# Tuning a nanobody against TrbC

The target was TrbC, a type-F conjugative transfer system pilin assembly protein from Orientia tsutsugamushi.

Target sequence: MVIRVMMLMVLLFVNNANAFFLDKQKTFIFVSFSMSDEALKSYFAESQKAGAQLVMRGLINNSFTQTKNKTMELGISFDIDPSLFEQYKIDVVPVIVIDDKKED

Starting nanobody, numbered sequentially: QVQLQESGGGLVQAGGSLRLSCAASGRTDSLEAMAWFRQTPGKEREFVAAIPLDVPIRLYADSVKGRLTISRGNAKNTVSLQMNVLKPDDTAVYYCAASDDWDRRDYYYWGQGTQVTVSS

Folding the sequences together gives this model.
Amino acid sequence: MVIRVMMLMVLLFVNNANAFFLDKQKTFIFVSFSMSDEALKSYFAESQKAGAQLVMRGLINNSFTQTKNKTMELGISFDIDPSLFEQYKIDVVPVIVIDDKKED
Amino acid sequence: QVQLQESGGGLVQAGGSLRLSCAASGRTDSLEAMAWFRQTPGKEREFVAAIPLDVPIRLYADSVKGRLTISRGNAKNTVSLQMNVLKPDDTAVYYCAASDDWDRRDYYYWGQGTQVTVSS
């Protein structure tokens, strides 16, 4: 019991004593630039409404410049995080994952 | 002509959190991205995370596993690395780096590093 409280305090900024811990529930929306521009914009809008994180595996053609230009064209924001794809075993997109703190 | 200054390192117990900060000064108008690397003794520096200075993208290494978050700081040309649920394996010297040619992923400017030590 005490260990859980301490971990909660560590994982959250101190919100207040009881709520301090941990909005550890995280929602990810996994997408790819292989999807249509309209689909990407739609999932980005949903991520903003839900407080979810839009996640991609990598850069367009391994090029920051191409990825930056496409990002500005679409007006979206996202993380490039291949480790999340591996952690949740994402083989096809789009996928929505709601994680309630269990790490695997 | 760019100087990078890290701060926020230290000793922390496993499961703890730490926030690193880095500020760039000097001739910063050509910088395209800032990044964090880390190095354990006997190993090469390992990329951790990067953030371009003009587009809302954050790039993370394979090894980060969602515990480390890069963000822009409040001051111009400042980045932070939030480190949560720290493990002994996160013990390393953390280096701030900056690039003026990020498409090549070349980092020409480096800070002196800040030690992070995670005890069990």

All structures and outcomes here were computed, and none has been tested in the lab.

## Round 1: P52W/P56M/R58K/W102F

P52W/P56M/R58K/W102F likely disfavored complex formation, so the starting design remained the parent. In the binder's CDR2, R58 had formed a salt bridge with target D79 and a hydrogen bond with target Q53. The shorter lysine lost both, keeping the backbone hydrogen bonds to target F78 and I80. Those losses may have outweighed W52's new packing against target L59, F64 and K68. M56 and F102 preserved their predecessors' contacts.

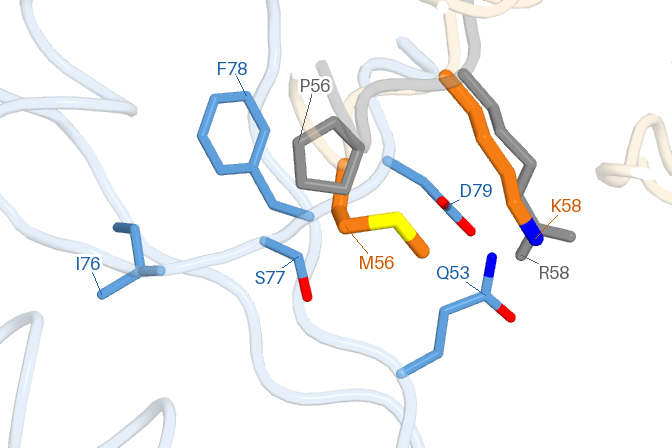
R58K and P56M near target Q53, S77 and D79, with old side chains gray, new ones orange and target residues blue. Throughout, dashed lines are the polar contacts of just the one model drawn; only those that persist from model to model count as bonds in the text.

## Round 2: P52N/P56G/D103A/R105Q

With P52N/P56G/D103A/R105Q, the prediction was much looser binding, and no reliable pose emerged. The parent's CDR3 had used D103 and R105 to hydrogen bond with target T65 and N62. Both were replaced while CDR2 lost two stiffening prolines, so no single swap could be blamed.

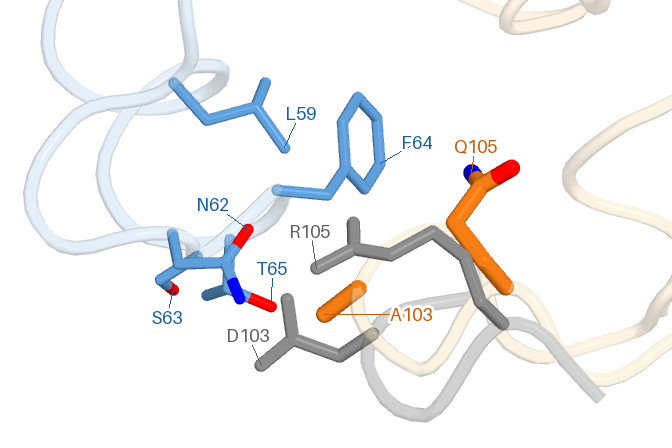
D103A and R105Q overlaid on the parent's pose near target N62 and T65.

## Round 3: L59Y

The predicted binding outcome for L59Y, relative to the parent, was a gain. The binder's leucine in CDR2 had touched only target I80. Tyrosine also reached the target's own L59 and F64, its broad ring probably covering this hydrophobic patch more fully. Binder V64 picked up a backbone hydrogen bond to target S83, and this design became the parent.

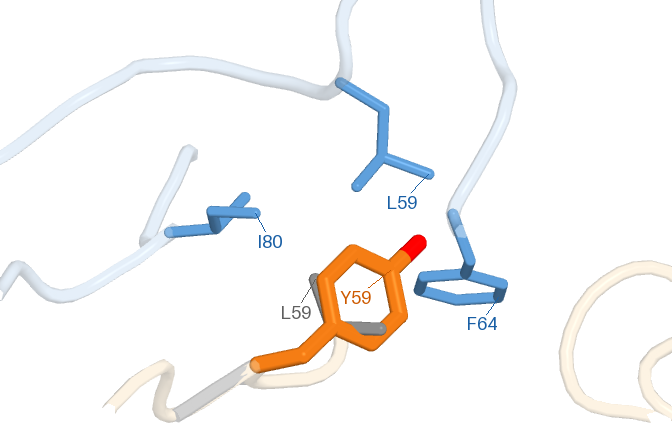
L59Y beside target L59, F64 and I80.

## Round 4: E32D/Y108D

E32D/Y108D likely favored complex formation, and both swaps were carried forward. In CDR1, E32 had lacked a steady partner, whereas the shorter aspartate formed a salt bridge with target K68. Binder I57 also settled against that lysine. Position 108 in CDR3 made no lasting contact either way. The salt bridge is the tempting explanation, but neither swap was tried alone.

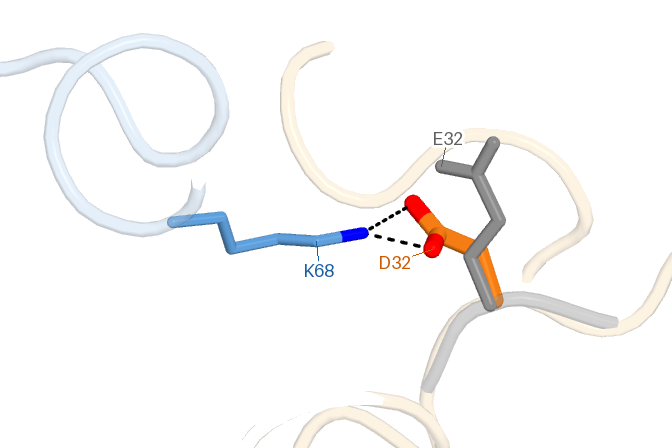
E32D near target K68, with the old binder overlaid on the new pose.

## Round 5: Y59I

Introducing Y59I loosened predicted binding, and the parent stayed. Isoleucine still touched target F64 and I80 but missed target L59, while binder D32 and I57 lost their contacts with target K68. The ring may have helped seat neighboring parts of the binder too.

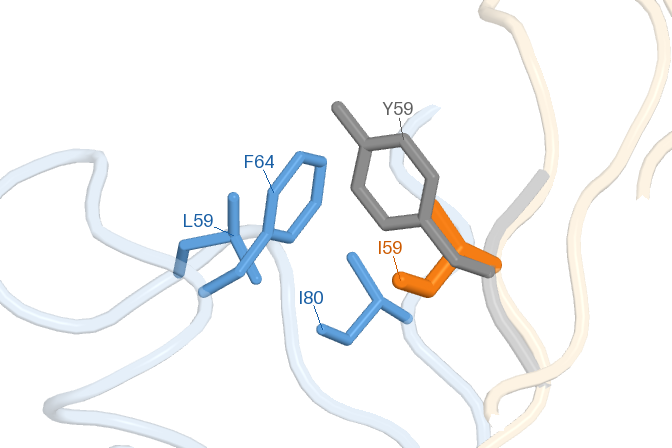
Y59I beside target L59, F64 and I80.

## Round 6: D32F/P56R/R58S/D103G

For D32F/P56R/R58S/D103G, the computed outcome was a large loss, with no dependable pose. The swaps removed the charges that had paired binder D32 with target K68 and binder R58 with target D79. They also took away the D103 side chain, which had nestled against target S63, F64 and T65. Any of these could have contributed.

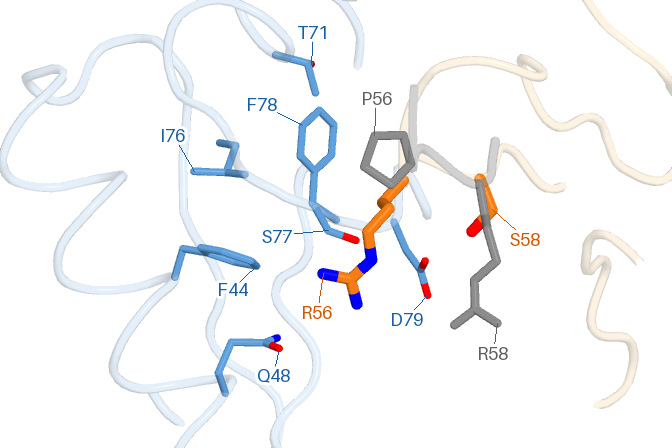
P56R and R58S overlaid on the parent's pose near target S77, F78 and D79.

## Round 7: R58Y/Y59I

R58Y/Y59I likely disfavored complex formation, and strongly. Y58 kept the backbone hydrogen bonds and still lay against target D79, but an uncharged ring could not form the salt bridge. I59 again missed target L59. Since Y59I alone had cost less, giving up the arginine probably added to the damage.

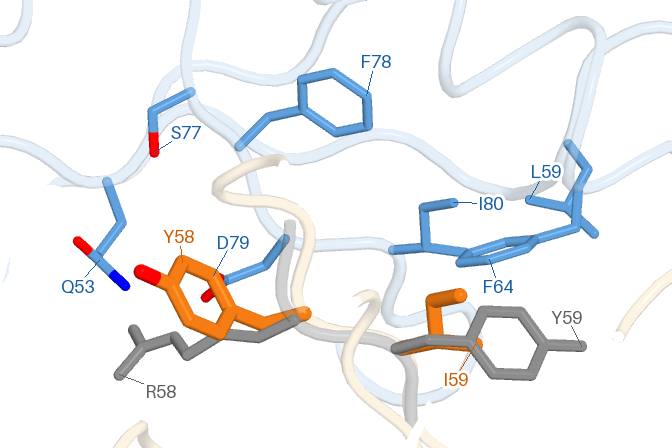
R58Y and Y59I near target L59, F64, D79 and I80.

## Round 8: I57R/R58F

I57R/R58F was predicted to loosen binding greatly, and left the pose uncertain. Binder I57 had rested against target K68, T71, F78 and I80, where a helix meets a strand. Arginine would bring positive charge into that largely nonpolar spot beside a lysine, while F58 could not pair with target D79.

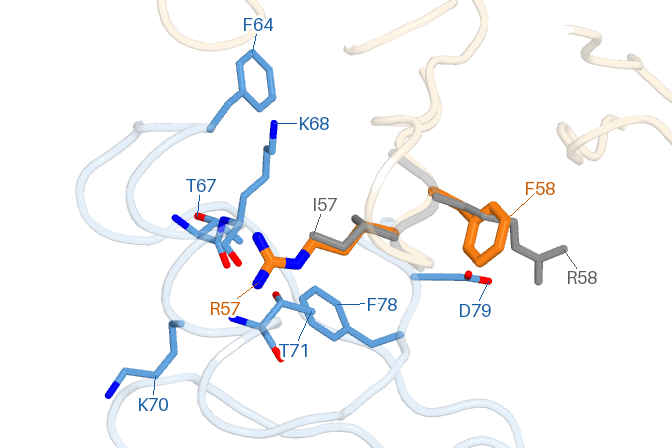
I57R and R58F overlaid on the parent's pose near target K68, T71, F78 and D79.

## Round 9: D54E/P56T/R58L/D103L

Against the parent, D54E/P56T/R58L/D103L came out as a heavy predicted loss and could not be placed convincingly. D54E retained the charge that had paired with target K68, but the leucines could reproduce neither R58's salt bridge nor D103's side-chain hydrogen bonds. The individual costs could not be separated.

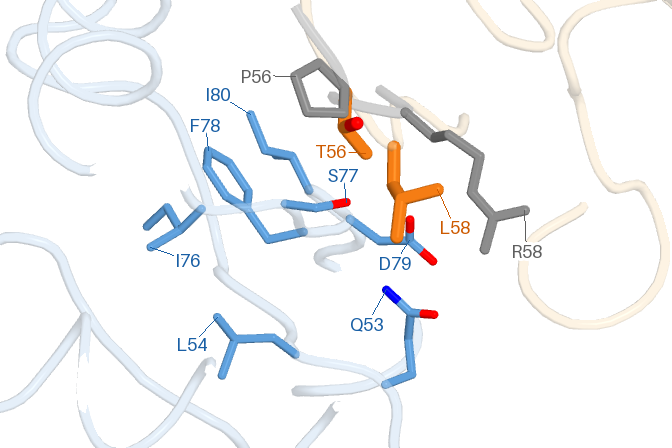
P56T and R58L overlaid on the parent's pose near target S77, F78 and D79.

## Round 10: P52M/R105K

P52M/R105K likely worked strongly against complex formation. Binder R105 had hydrogen bonded to target N62 and leaned on target F64, whereas lysine only grazed N62. M52 reached F64, but binder P56, I57 and D62 each lost a contact. Replacing the proline may have disturbed CDR2, though either swap could have been responsible.

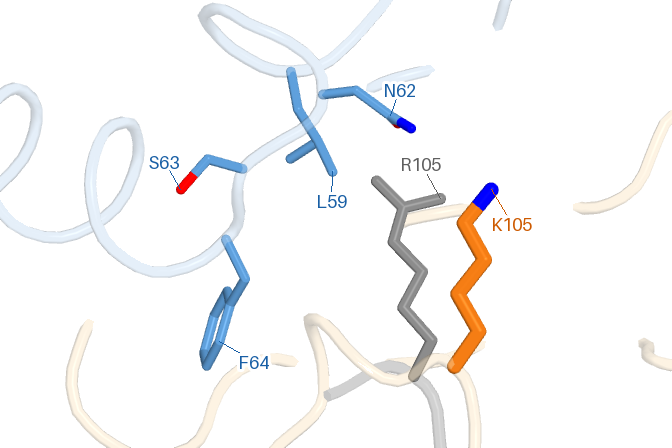
R105K near target N62 and F64.

## Round 11: Y59F/D103I

With Y59F/D103I came much looser modelled binding. Phenylalanine kept tyrosine's hydrophobic partners, while I103 retained only packing on target F64 and lost the hydrogen bonds around target S63 to T65. The binder shifted, and its D32 separated from target K68. A bulky, branched residue at 103 may have fitted poorly, although tyrosine's missing hydroxyl could also have mattered.

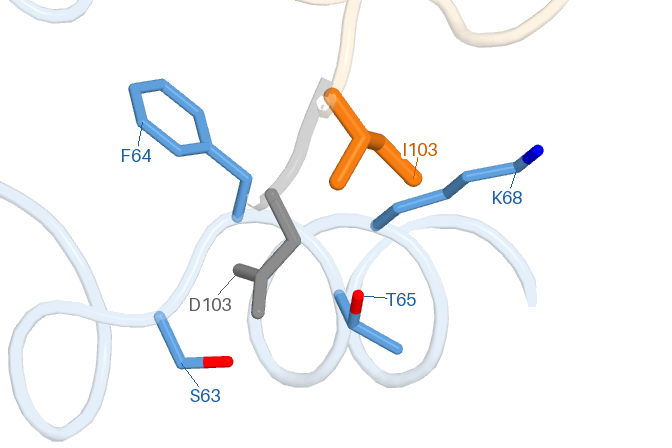
D103I near target S63, F64 and T65.

## Round 12: I57N/R58K

The expected binding outcome for I57N/R58K was a steep loss, with no trustworthy pose. Asparagine put a polar amide where binder I57 had packed against target F78 and I80. Lysine at 58 kept the positive charge but had already failed to bridge to target D79 in round 1.

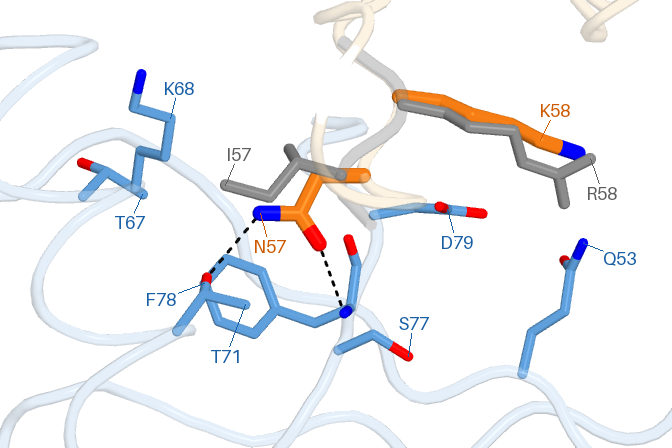
I57N and R58K near target T71, F78 and D79.

## Round 13: D54Y/I57Y

D54Y/I57Y likely disfavored complex formation by a wide margin, and its placement was unresolved. Y54 removed a charged partner for target K68. Y57 may have been too large for the space that isoleucine had filled between target T71, F78 and I80.

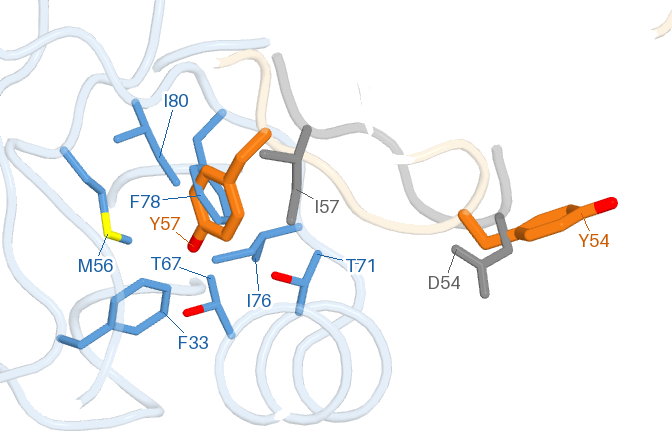
I57Y and D54Y overlaid on the parent's pose near target T71, F78 and I80.

## Round 14: I57M/Y59L/D100T/D106G

Introducing I57M/Y59L/D100T/D106G made predicted binding far looser. M57 kept target F78 but traded K68, T71 and I80 for F64 and T67. The binder's L59 missed target F64, and its D32 salt bridge disappeared. CDR3 positions 100 and 106 had no steady contacts before or after, so the visible changes pointed toward CDR2.

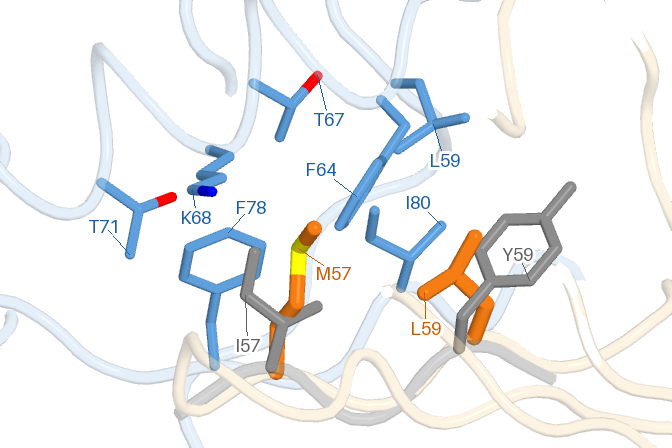
I57M and Y59L near target F64, T67, F78 and I80.

## Round 15: Y59L

Y59L, compared with the parent, was a large predicted loss. This time leucine touched target F64 and I80 but not target L59, and binder D32, I57 and W102 all lost contact with target K68. As in rounds 3 and 5, tyrosine outdid a smaller aliphatic residue, plausibly by spanning the whole patch.

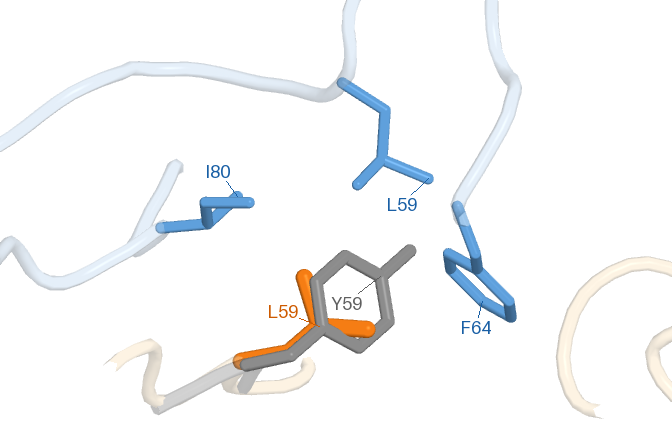
Y59L beside target L59, F64 and I80.

## Round 16: D103P

D103P likely disfavored complex formation severely, yielding no credible pose. Proline could not make aspartate's hydrogen bonds to target S63, F64 and T65. It also restricts the backbone, so it may have bent CDR3 out of shape.

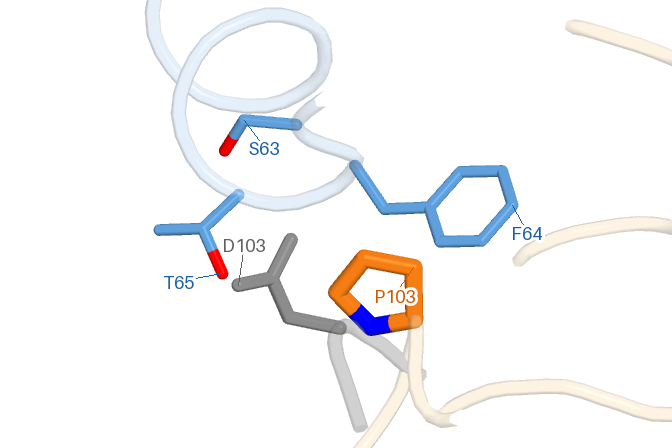
D103P overlaid on the parent's pose near target S63, F64 and T65.

## Round 17: D54Q/P56G/D103A/R105Q

With D54Q/P56G/D103A/R105Q, the prediction was tighter binding, and all four swaps were kept. Q54 gave up its salt bridge with target K68, though binder D32 still supplied one. G56 lost contact with target S77 but kept its backbone bond to F78. A103 and Q105 shed their hydrogen bonds and simply packed on target T65 and F64, respectively. Binder V55 gained contact with target T71, but the contacts did not explain the improvement.

Three of these swaps had appeared in round 2, alongside P52N and on an earlier parent, so context apparently mattered. Alanine's acceptability also suggested that D103P had suffered from more than lost hydrogen bonds.

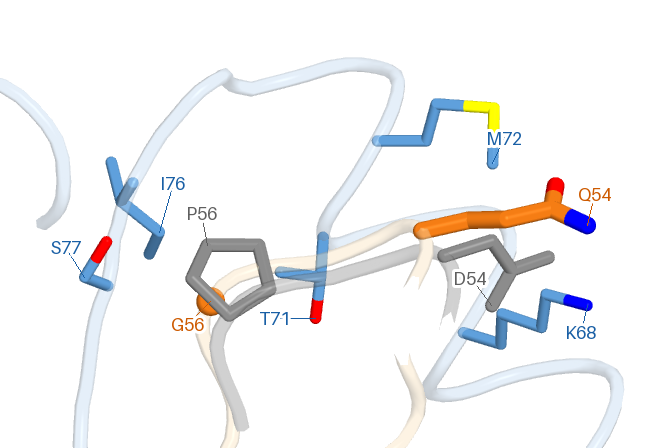
P56G and D54Q near target K68, M72 and S77.

## What TrbC wants from a binder

Round 17 produced the best design, with a confidently modelled interface and far better predicted binding than the start. It carried E32D/D54Q/P56G/L59Y/D103A/R105Q/Y108D.

Final sequence: QVQLQESGGGLVQAGGSLRLSCAASGRTDSLDAMAWFRQTPGKEREFVAAIPLQVGIRYYADSVKGRLTISRGNAKNTVSLQMNVLKPDDTAVYYCAASDDWARQDYDYWGQGTQVTVSS

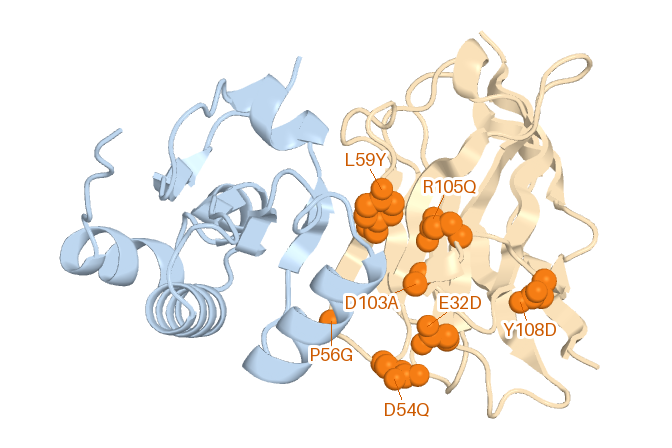
The final complex, with the target pale blue, the binder pale orange and side chains changed from the start as orange spheres.

The predictions favor a binder that runs along the target's strand, with positions 56, 58 and 60 making backbone hydrogen bonds to target F78 and I80. On that frame, they favor isoleucine at 57 against target T71, F78 and I80, arginine at 58 facing target D79, and tyrosine at 59 spanning target L59, F64 and I80. The evidence was most direct for the tyrosine, since 57 and 58 only ever changed alongside other swaps.

Around that core, the best model paired binder D32 with target K68 and binder K65 with target E86, while binder V55 and W102 packed on the helix bearing K68. Alanine at 103 and glutamine at 105 sufficed in this setting, without their predecessors' hydrogen bonds.

The predictions argue against leucine or isoleucine at 59 and proline at 103. More tentatively, they discourage replacing I57, R58 or P52, or putting a bulky hydrophobic side chain at 103.